Designing an antibody Fv against ThiS

The target is the sulfur carrier protein ThiS from Aeropyrum.

Target sequence: MSVTGGQAIKVRLVPEGGERVIQAERPLKAGELLRMLGMNEEVAVVLRDGKPLLPEDLVSPGETVDVVRVLSGG

Starting Fv, numbered sequentially along each chain (H: heavy, L: light, target residues unprefixed): VH: QVQLQQWGAGLLKPSETLSLTCAVYGGSLSNYWLSWIRQPPGKGLEWIGEILQDVFEYYNPSLKSRVTMSVDTSKNQFSLKVSSVTAADTAVYFCARRDYRRDGEEVWGKGTTVTVSS VL: QSVLTQPPSASGTPGQRVSISCSGSSSLMGGSYVWWYQQLPGTAPKLLIFDNNKRPSGVPDRFSGSKSGTSASLAISGLRSEDEADYYCAAFDISEMSHVFGTGTKVTVL

The two are predicted to dock like this:
């Protein structure tokens, strides 16, 4: 799937690998991004440049972020 | 260029604790996945675990109860401990550093041979 | 724990194409992309392929990967004597939250 311009957020899935492309006309909350992937804050974390985002932090079209699976609890 | 050097005691008796250290030269530990992998003589690779400092720790479920990984940022090093060793823990142990943000960047140490005597 | 099965050996003559299969359960292979590693004799593994078919910088394009269904394949075209090594696939088992390496394939250049 090819997406041009700033209309998309790329998501790298960690550790299972691969990418997803999320269509977005405006910034999305990290929590919204997770739910669009069928996940939530209990089972995954969004990372920007290796730093965890809070569910309310914004991810803008044109960005690439990582979604890392986690074991809840701890 | 980033290089990994690793060291630790190579000969252990059963029930002792295996302790290995990996140092990163020419690069950072922060924001990298730091992994340990082992290979018994003549056999395949077995993943032990990996850590993203201060964020995540993942362990092979079959080893988790005996394995501890740690990171020492002041020395640019990360370490592996395996408690209660047996002959089944005899293997070459590798450390590795992977940049999950820049796919394909992965550097391995040269390996440390660990033998657990009978 | 999940298993990734590879043929124990494969061989070819210089210049030929050699393919190595890697297969696992539908749950494992449906949830994970595949990595491939080369291990030259007496050395640490080196990453050849990530995310099924992508090459890290510095890996020649004669190494290629693919994945379909529950099977993945590494192909070596233009086989050279320096390709004689062990090759391992790898994947991540989401249900166990654990990386799994394949059983390994020894490639011999005749």
């Amino acid at each position: 799937m090819s997406v041009t311009g700033g209309q998309a957020i790329k998501v790298r899935l960690v550790p299972e690998g691969g990418e997803r492309v999320i269509q977005a006309e405006r910034p999305l909350k990290a929590g919204e991004l997770l739910r669009m992937l069928g996940m939530n804050e209990e089972v995954a974390v969004v990372l920007r440049d290796g730093k965890p985002l809070l569910p309310e932090d914004l991810v803008s079209p044109g960005e690439t972020v990582d979604v890392v699976r986690v074991l809840s609890g701890g | 260029q980033v290089q990994l050097q690793q060291w630790g005691a190579g000969l252990l008796k059963p029930s002792e604790t295996l302790s290995l250290t990996c140092a990163v030269y020419g690069g950072s530990l922060s924001n990298y996945w730091l992994s340990w992998i082992r290979q018994p003589p003549g056999k395949g690779l077995e993943w032990i675990g990996e850590i993203l400092q201060d964020v995540f720790e993942y362990y092979n479920p079959s080893l988790k109860s005996r394995v501890t990984m740690s990171v020492d940022t002041s020395k640019n090093q990360f370490s592996l401990k395996v408690s209660s060793v047996t002959a089944a823990d005899t293997a070459v142990y590798f450390c590795a550093r992977r940049d999950y943000r820049r796919d394909g960047e992965e550097v391995w140490g040269k390996g440390t041979t660990v033998t657990v005597s009978s | 724990q999940s298993v990734l099965t590879q043929p124990p050996s494969a061989s070819g003559t210089p210049g030929q194409r050699v393919s190595i299969s890697c297969s696992g359960s539908s749950s494992l292979m449906g949830g994970s992309y595949v990595w491939w590693y080369q291990q030259l004799p007496g050395t640490a593994p080196k990453l050849l392929i990530f995310d099924n078919n992508k090459r890290p910088s510095g890996v020649p394009d004669r190494f290629s990967g693919s994945k379909s269904g529950t099977s993945a394949s590494l192909a070596i075209s233009g086989l050279r004597s320096e390709d004689e090594a062990d090759y391992y696939c790898a994947a991540f088992d989401i249900s166990e939250m654990s990386h799994v390496f394949g059983t390994g394939t020894k490639v011999t250049v005749l």

All structures and binding changes here are computed predictions, not laboratory measurements.

Q: In the starting design, our first reference, H:Val55 grazes the target's Pro52, H:Phe56 covers Val45, Leu47, Val68 and Val70, and L:Met97 lies along Arg69 to Leu71. Does predicted binding rise after H:V55I + H:F56S + L:M97S?

A: Yes, it rises, and this becomes the reference. H:Ile55 packs against Pro52 and Val68, H:Ser56 hydrogen-bonds to Arg69's backbone, and L:Ser97 only brushes Leu71. The new packing and bond may outweigh the lost ring.

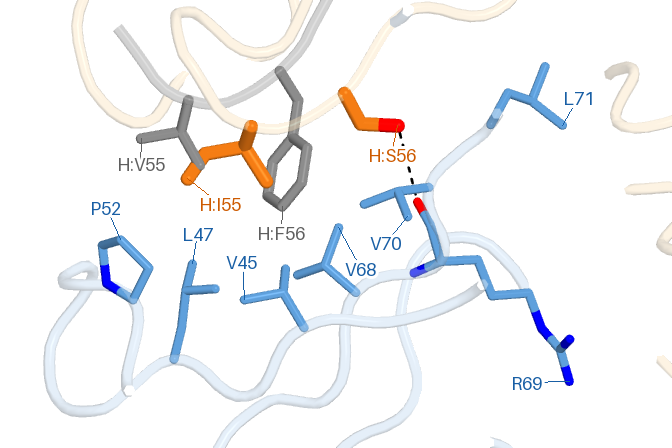
H:V55I + H:F56S near Pro52, Val68 and Arg69, with old side chains gray, new ones orange and target residues blue. Each close-up shows one of several predicted models, with close polar atoms joined by dashes; the text follows the consensus of the predictions, so the two can differ.

Q: H:Ser56 bonds to Arg69 and touches Val70, while L:Ser97 brushes Leu71. Does H:S56L + L:S97G strengthen the modelled hold on the target?

A: No, predicted binding gets weaker. H:Leu56 meets Val68 and Val70, but H:Ile55 loses Val68. Leucine's packing apparently cannot replace the hydroxyl's bond.

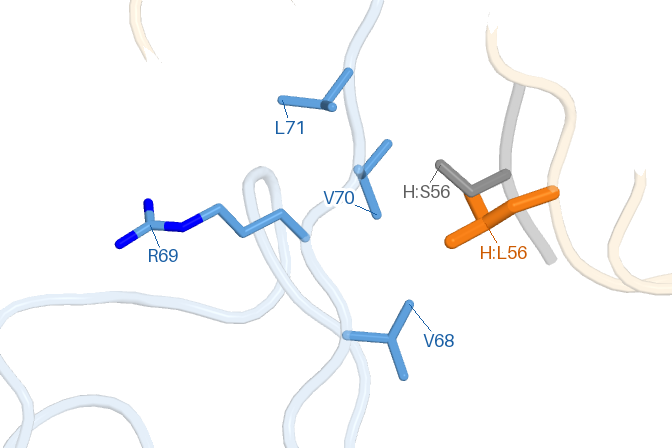
H:S56L beside Val68, Arg69 and Val70.

Q: H:Ser56 bonds to Arg69, and H:Tyr100 rests on Leu47 while hydrogen-bonding to Asp66 and Gly50's backbone. Is H:S56Y + H:Y100S predicted to bind more poorly than the reference?

A: Yes, far more poorly. No reliable pose emerges, so the loss of these bonds is only a possible cause.

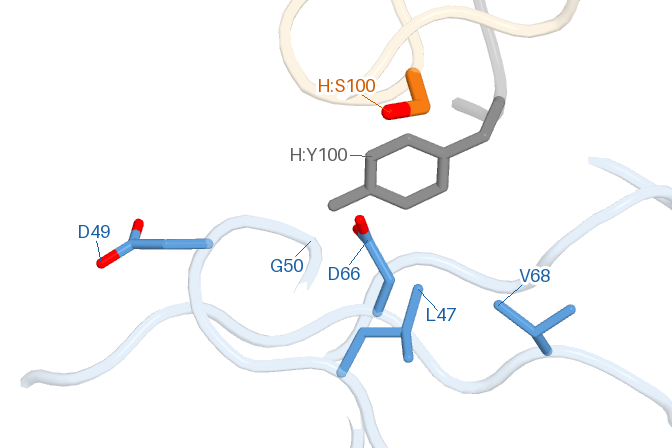
H:Y100S near Leu47, Gly50 and Asp66.

Q: H:Arg101 lies against Arg12 and salt-bridges Asp66, and L:Ile94 touches Glu16 and Arg69. Is H:R101D + L:I94W likely to gain or lose affinity?

A: Likely to lose a great deal. The binder cannot be placed with confidence, though an acid facing Asp66 could be repelled.

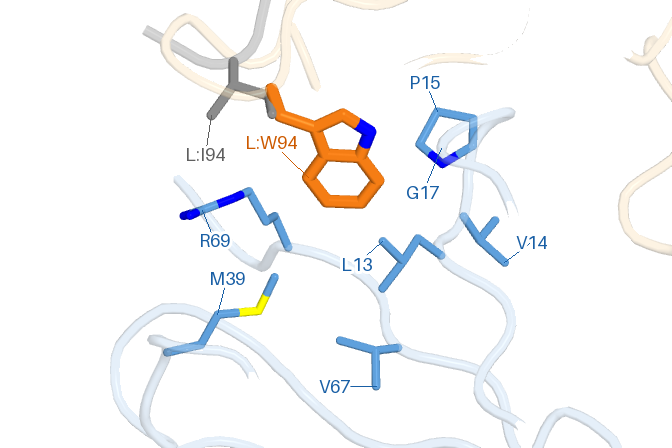
L:I94W with Pro15 and Arg69.

Q: H:Ser56 bonds to Arg69, while L:Tyr33 covers Gly17 and Gly18 and shares a backbone hydrogen bond with Glu16. Does H:S56F + L:Y33A bring stronger predicted binding?

A: No, it weakens. H:Phe56 reaches Val45, Leu47 and Val68 but forfeits the Arg69 bond and seems to crowd out neighbouring contacts. L:Ala33 keeps its backbone bond and loses Gly18.

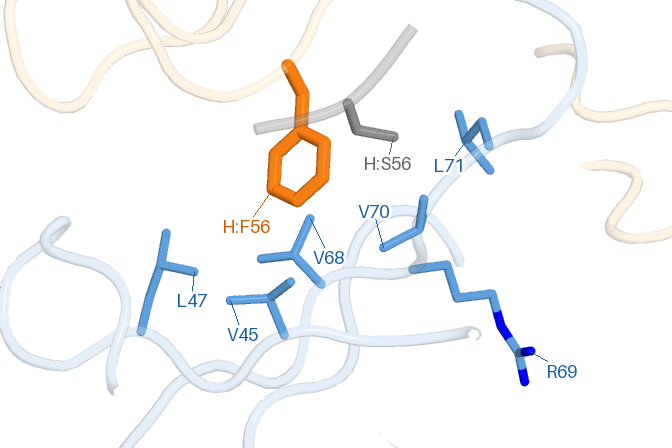
H:S56F beside Val45, Leu47 and Val68.

Q: H:Tyr100 bonds to Gly50 and Asp66, and L:Phe92 sits on Pro15 and Glu16. What happens to predicted binding with H:Y100F + L:F92L?

A: It decreases sharply, leaving no trustworthy pose. The missing hydroxyl, the lost light-chain ring or both could be responsible.

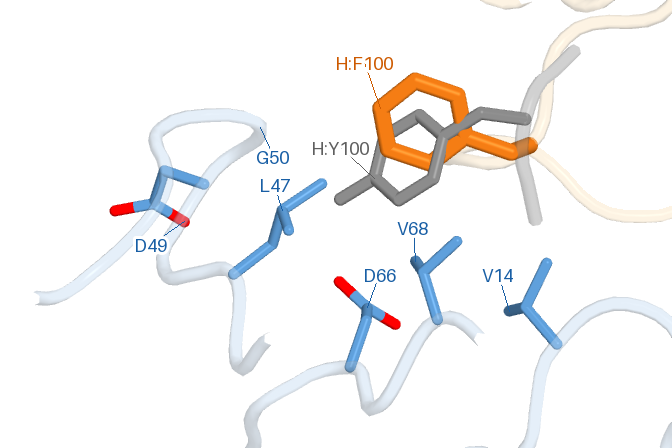
H:Y100F laid onto the reference's pose, near Gly50 and Asp66.

Q: H:Tyr100 and H:Arg101 both engage Asp66, and L:Ser32 bonds to Glu16's backbone. Does predicted binding rise after H:Y100R + H:R101G + L:S32K?

A: No, it falls steeply. H:Arg100 takes over the Asp66 salt bridge, but H:Gly101 hardly reaches Arg12, and both L:Lys32 and L:Tyr33 lack bonds to Glu16. A relocated bridge probably cannot repay those losses.

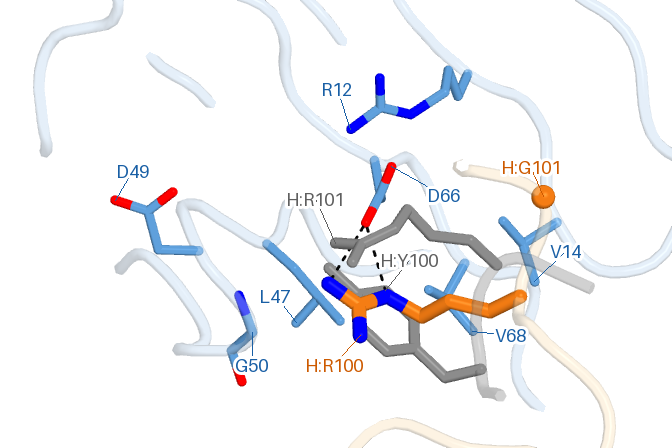
H:Y100R + H:R101G near Arg12, Val14 and Asp66.

Q: H:Ile55 contacts Pro52 and Val68, and H:Ser56 bonds to Arg69. Does H:I55V + H:S56F strengthen the modelled hold?

A: No, predicted binding gets much weaker. H:Phe56 regains hydrophobic contacts, but H:Val55 has no stable partner. This step undoes just the heavy-chain part of the first, so that pair matters even with L:Ser97 retained.

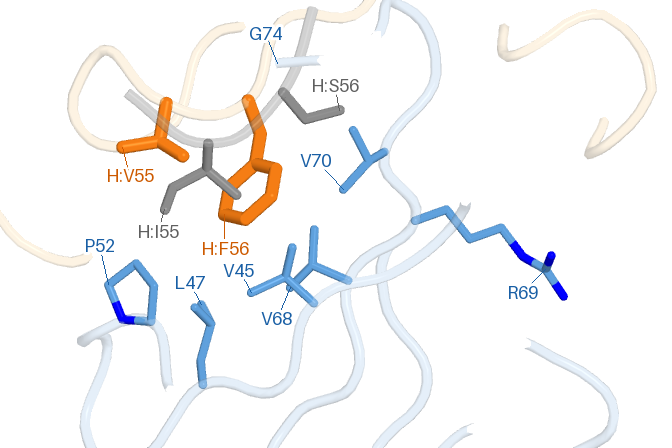
H:I55V + H:S56F near Leu47, Pro52 and Val68.

Q: L:Asp51 skims Gly17 and Gly18, and L:Ser97 skims Leu71. Is L:D51S + L:S97D a poorer predicted binder than the reference?

A: Yes, far poorer. L:Asp97 settles against Leu71, and L:Trp35 loses Glu16 and Gly17. A charge beside leucine and a looser grip on that loop may both hurt.

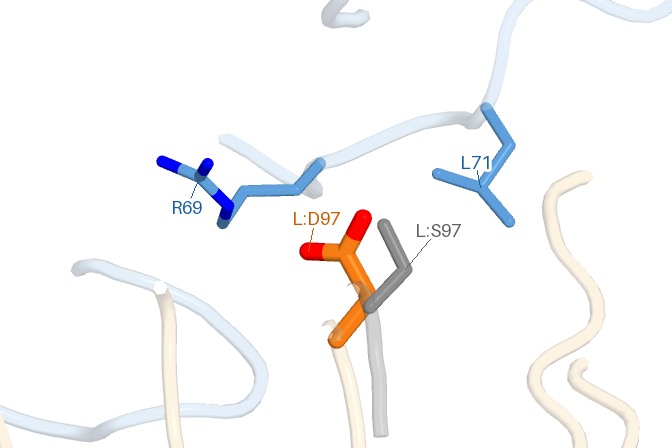
L:S97D beside Arg69 and Leu71.

Q: H:Trp33 covers Val14 and Val68, and L:Ile94 touches Glu16 and Arg69. Is H:W33Y + L:I94W likely to gain or lose affinity?

A: Likely to lose it. H:Tyr33 keeps only Val14, and L:Trp94 finds no new partners. Tyrosine's hydroxyl may suit this nonpolar patch poorly.

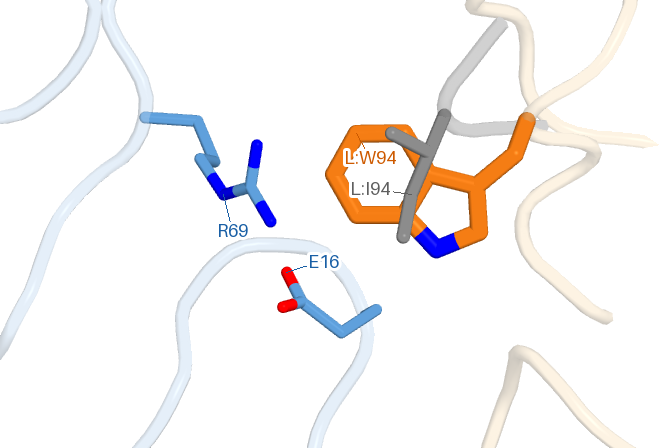
L:I94W beside Glu16 and Arg69.

Q: H:Trp33 covers Val14 and Val68, and L:Tyr33 lines Glu16 to Gly18. Does H:W33L + L:Y33P bring stronger predicted binding?

A: Yes, stronger binding is predicted, making this the reference. H:Leu33 keeps Val14, and L:Pro33 rests on Glu16 and Gly17 without the backbone bond. H:Leu52 gains Val68, H:Tyr100 gains Val14, and H:Arg98 bonds to Pro15's backbone. This repacking seems to offset losing the bonds from H:Ser56 to Arg69 and H:Tyr100 to Gly50.

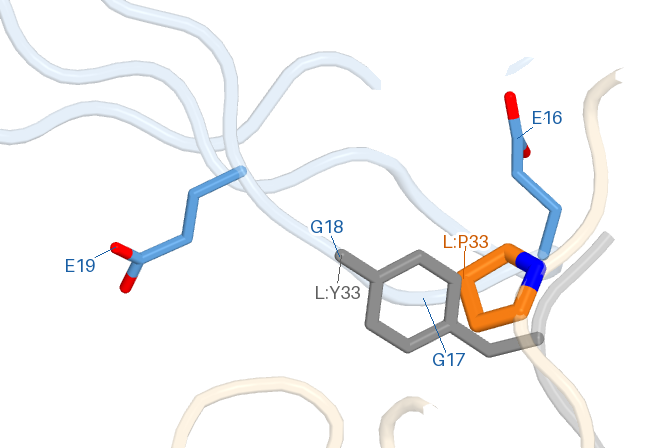
L:Y33P along Glu16, Gly17 and Gly18.

Q: H:Leu33 touches Val14, while L:Leu28 has no consistent target contact. What happens to predicted binding with H:L33Y + L:L28N?

A: It decreases greatly, and the pose is uncertain. H:Tyr33 again accompanies a loss, although L:Asn28 might unsettle its own loop.

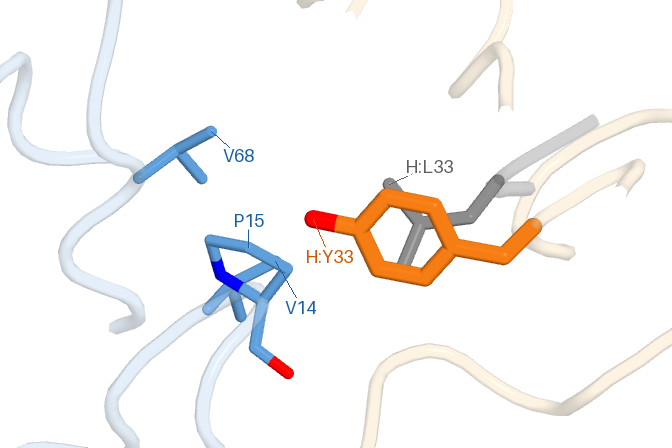
H:L33Y near Val14, Pro15 and Val68.

Q: H:Ile55 nestles among Leu47, Pro52 and Val68, and L:Ser97 grazes Leu71. Does predicted binding rise after H:I55P + L:S97Y?

A: No, it falls a long way, with no dependable pose to inspect. Proline might distort the heavy-chain loop, or tyrosine might be too bulky.

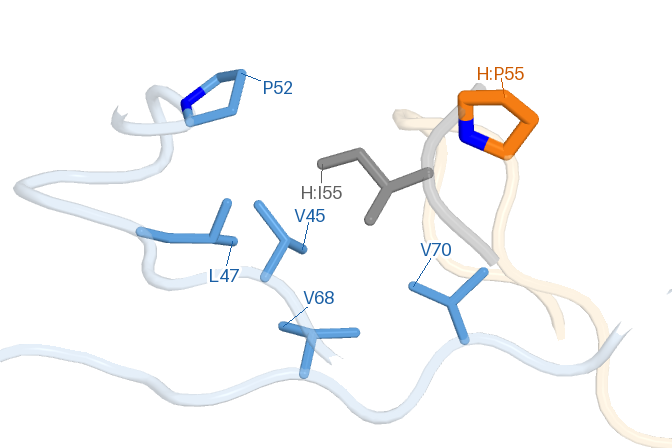
H:I55P near Leu47, Pro52 and Val68.

Q: H:Arg101 leans on Arg12, and L:Phe92 on Pro15 and Glu16. Does H:R101E + L:F92L strengthen the modelled hold?

A: No, predicted binding gets far weaker. H:Glu101 salt-bridges Arg12 but approaches the negative Asp66. L:Leu92 keeps its partners, while L:Pro33 loses Gly17. Repulsion or the lost ring may outweigh the bridge.

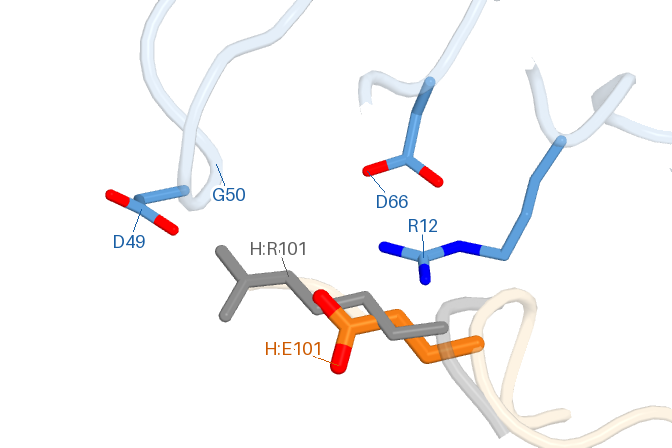
H:R101E near Arg12 and Asp66.

Q: H:Asn31 grazes Gly50, and H:Asp103 bonds to Gly18's backbone. Is H:N31T + H:D103K a poorer predicted binder than the reference?

A: Yes, poorer. Both positions keep their contacts. Elsewhere H:Arg98 loses its Pro15 bond and L:Asp51 gains one to Gly18, so the contacts offer no clear explanation.

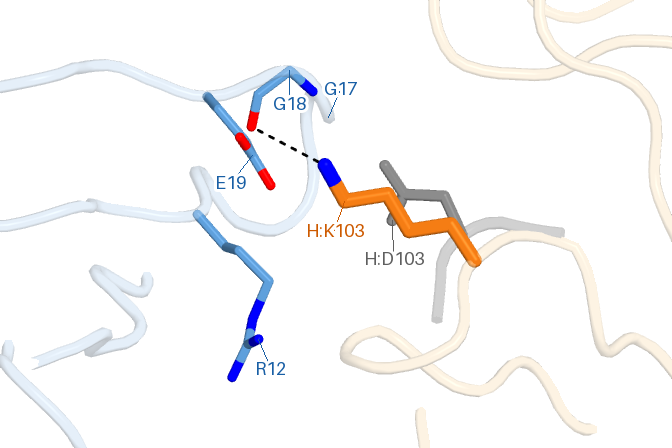
H:D103K near Arg12 and Gly18.

Q: H:Tyr58 touches Pro15, Arg69 and Leu71 and bonds to Arg69's backbone, while H:Asp103 bonds to Gly18. Is H:Y58L + H:D103Q likely to gain or lose affinity?

A: Likely to gain, and it becomes the reference. H:Leu58 keeps Pro15 and Leu71, H:Gln103 keeps its bond and adds Gly17, and L:Phe92 reaches Arg69. H:Ser56 recovers its Arg69 bond, perhaps making the tyrosine's dispensable.

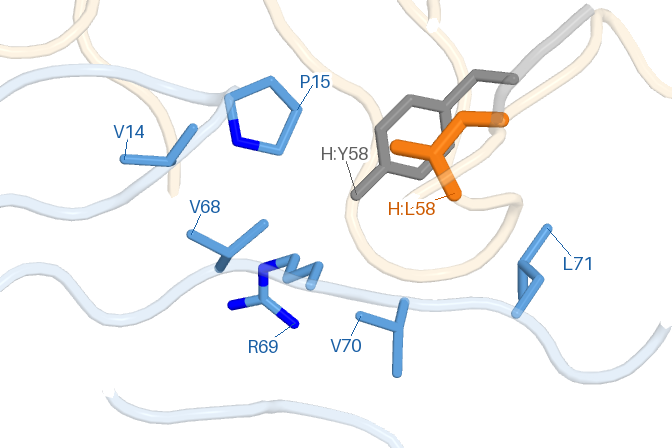
H:Y58L beside Pro15, Arg69 and Leu71.

Q: H:Glu57 has no lasting target contact, H:Arg98 now just grazes Pro15, and L:Ile94 touches Arg69. Does H:E57W + H:R98H + L:I94E bring stronger predicted binding?

A: No, it weakens greatly. H:Trp57 scarcely reaches Leu71, H:His98 finds no stable partner, and L:Glu94 sits near Glu16. Repulsion between those acids plausibly contributes.

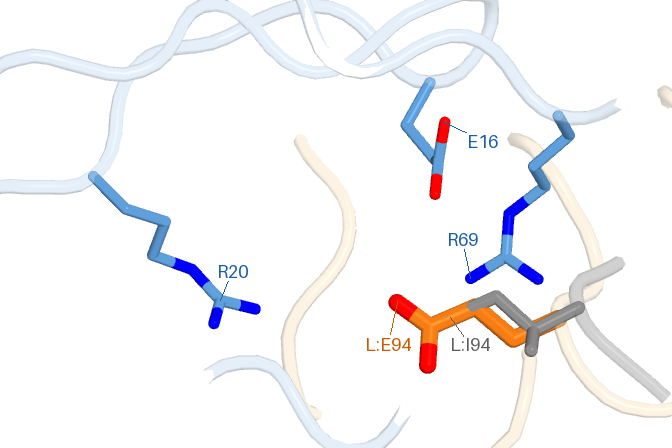
L:I94E near Glu16, Arg20 and Arg69.

The best design carries H:W33L + H:V55I + H:F56S + H:Y58L + H:D103Q + L:Y33P + L:M97S. It is predicted to bind far better than the start, with a confidently modelled interface.

Final sequence: VH: QVQLQQWGAGLLKPSETLSLTCAVYGGSLSNYLLSWIRQPPGKGLEWIGEILQDISELYNPSLKSRVTMSVDTSKNQFSLKVSSVTAADTAVYFCARRDYRRQGEEVWGKGTTVTVSS VL: QSVLTQPPSASGTPGQRVSISCSGSSSLMGGSPVWWYQQLPGTAPKLLIFDNNKRPSGVPDRFSGSKSGTSASLAISGLRSEDEADYYCAAFDISESSHVFGTGTKVTVL

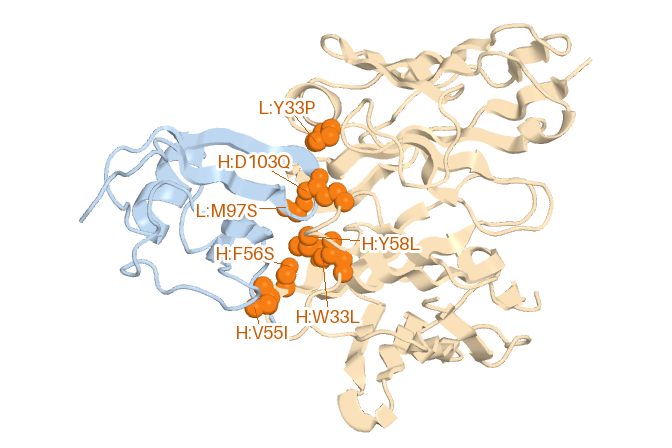
The final complex, with the target pale blue, the binder pale orange and side chains that differ from the start as orange spheres.

The predictions favor aliphatic side chains against the target's nonpolar surface: H:Leu33 on Val14 and Pro15, H:Leu52 on Val68, H:Ile55 on Leu47, Pro52 and Val68, and H:Leu58 on Pro15 and Leu71. They favor neutral polar partners for exposed backbone, with H:Ser56 at Arg69 and H:Gln103 at Gly18. H:Tyr100 spans Val14, Leu47 and Asp66, and H:Arg101 lies against Arg12. L:Pro33, L:Trp35, L:Phe92 and L:His99 hold the Pro15 to Gly17 turn, while L:Ile94 meets Arg69.

They disfavor bulky replacements for H:Ser56, tyrosine in place of H:Leu33, giving up H:Tyr100 or L:Phe92, and acids facing Asp66, Glu16 or Leu71. Because every step combines mutations, each single-position preference remains an inference.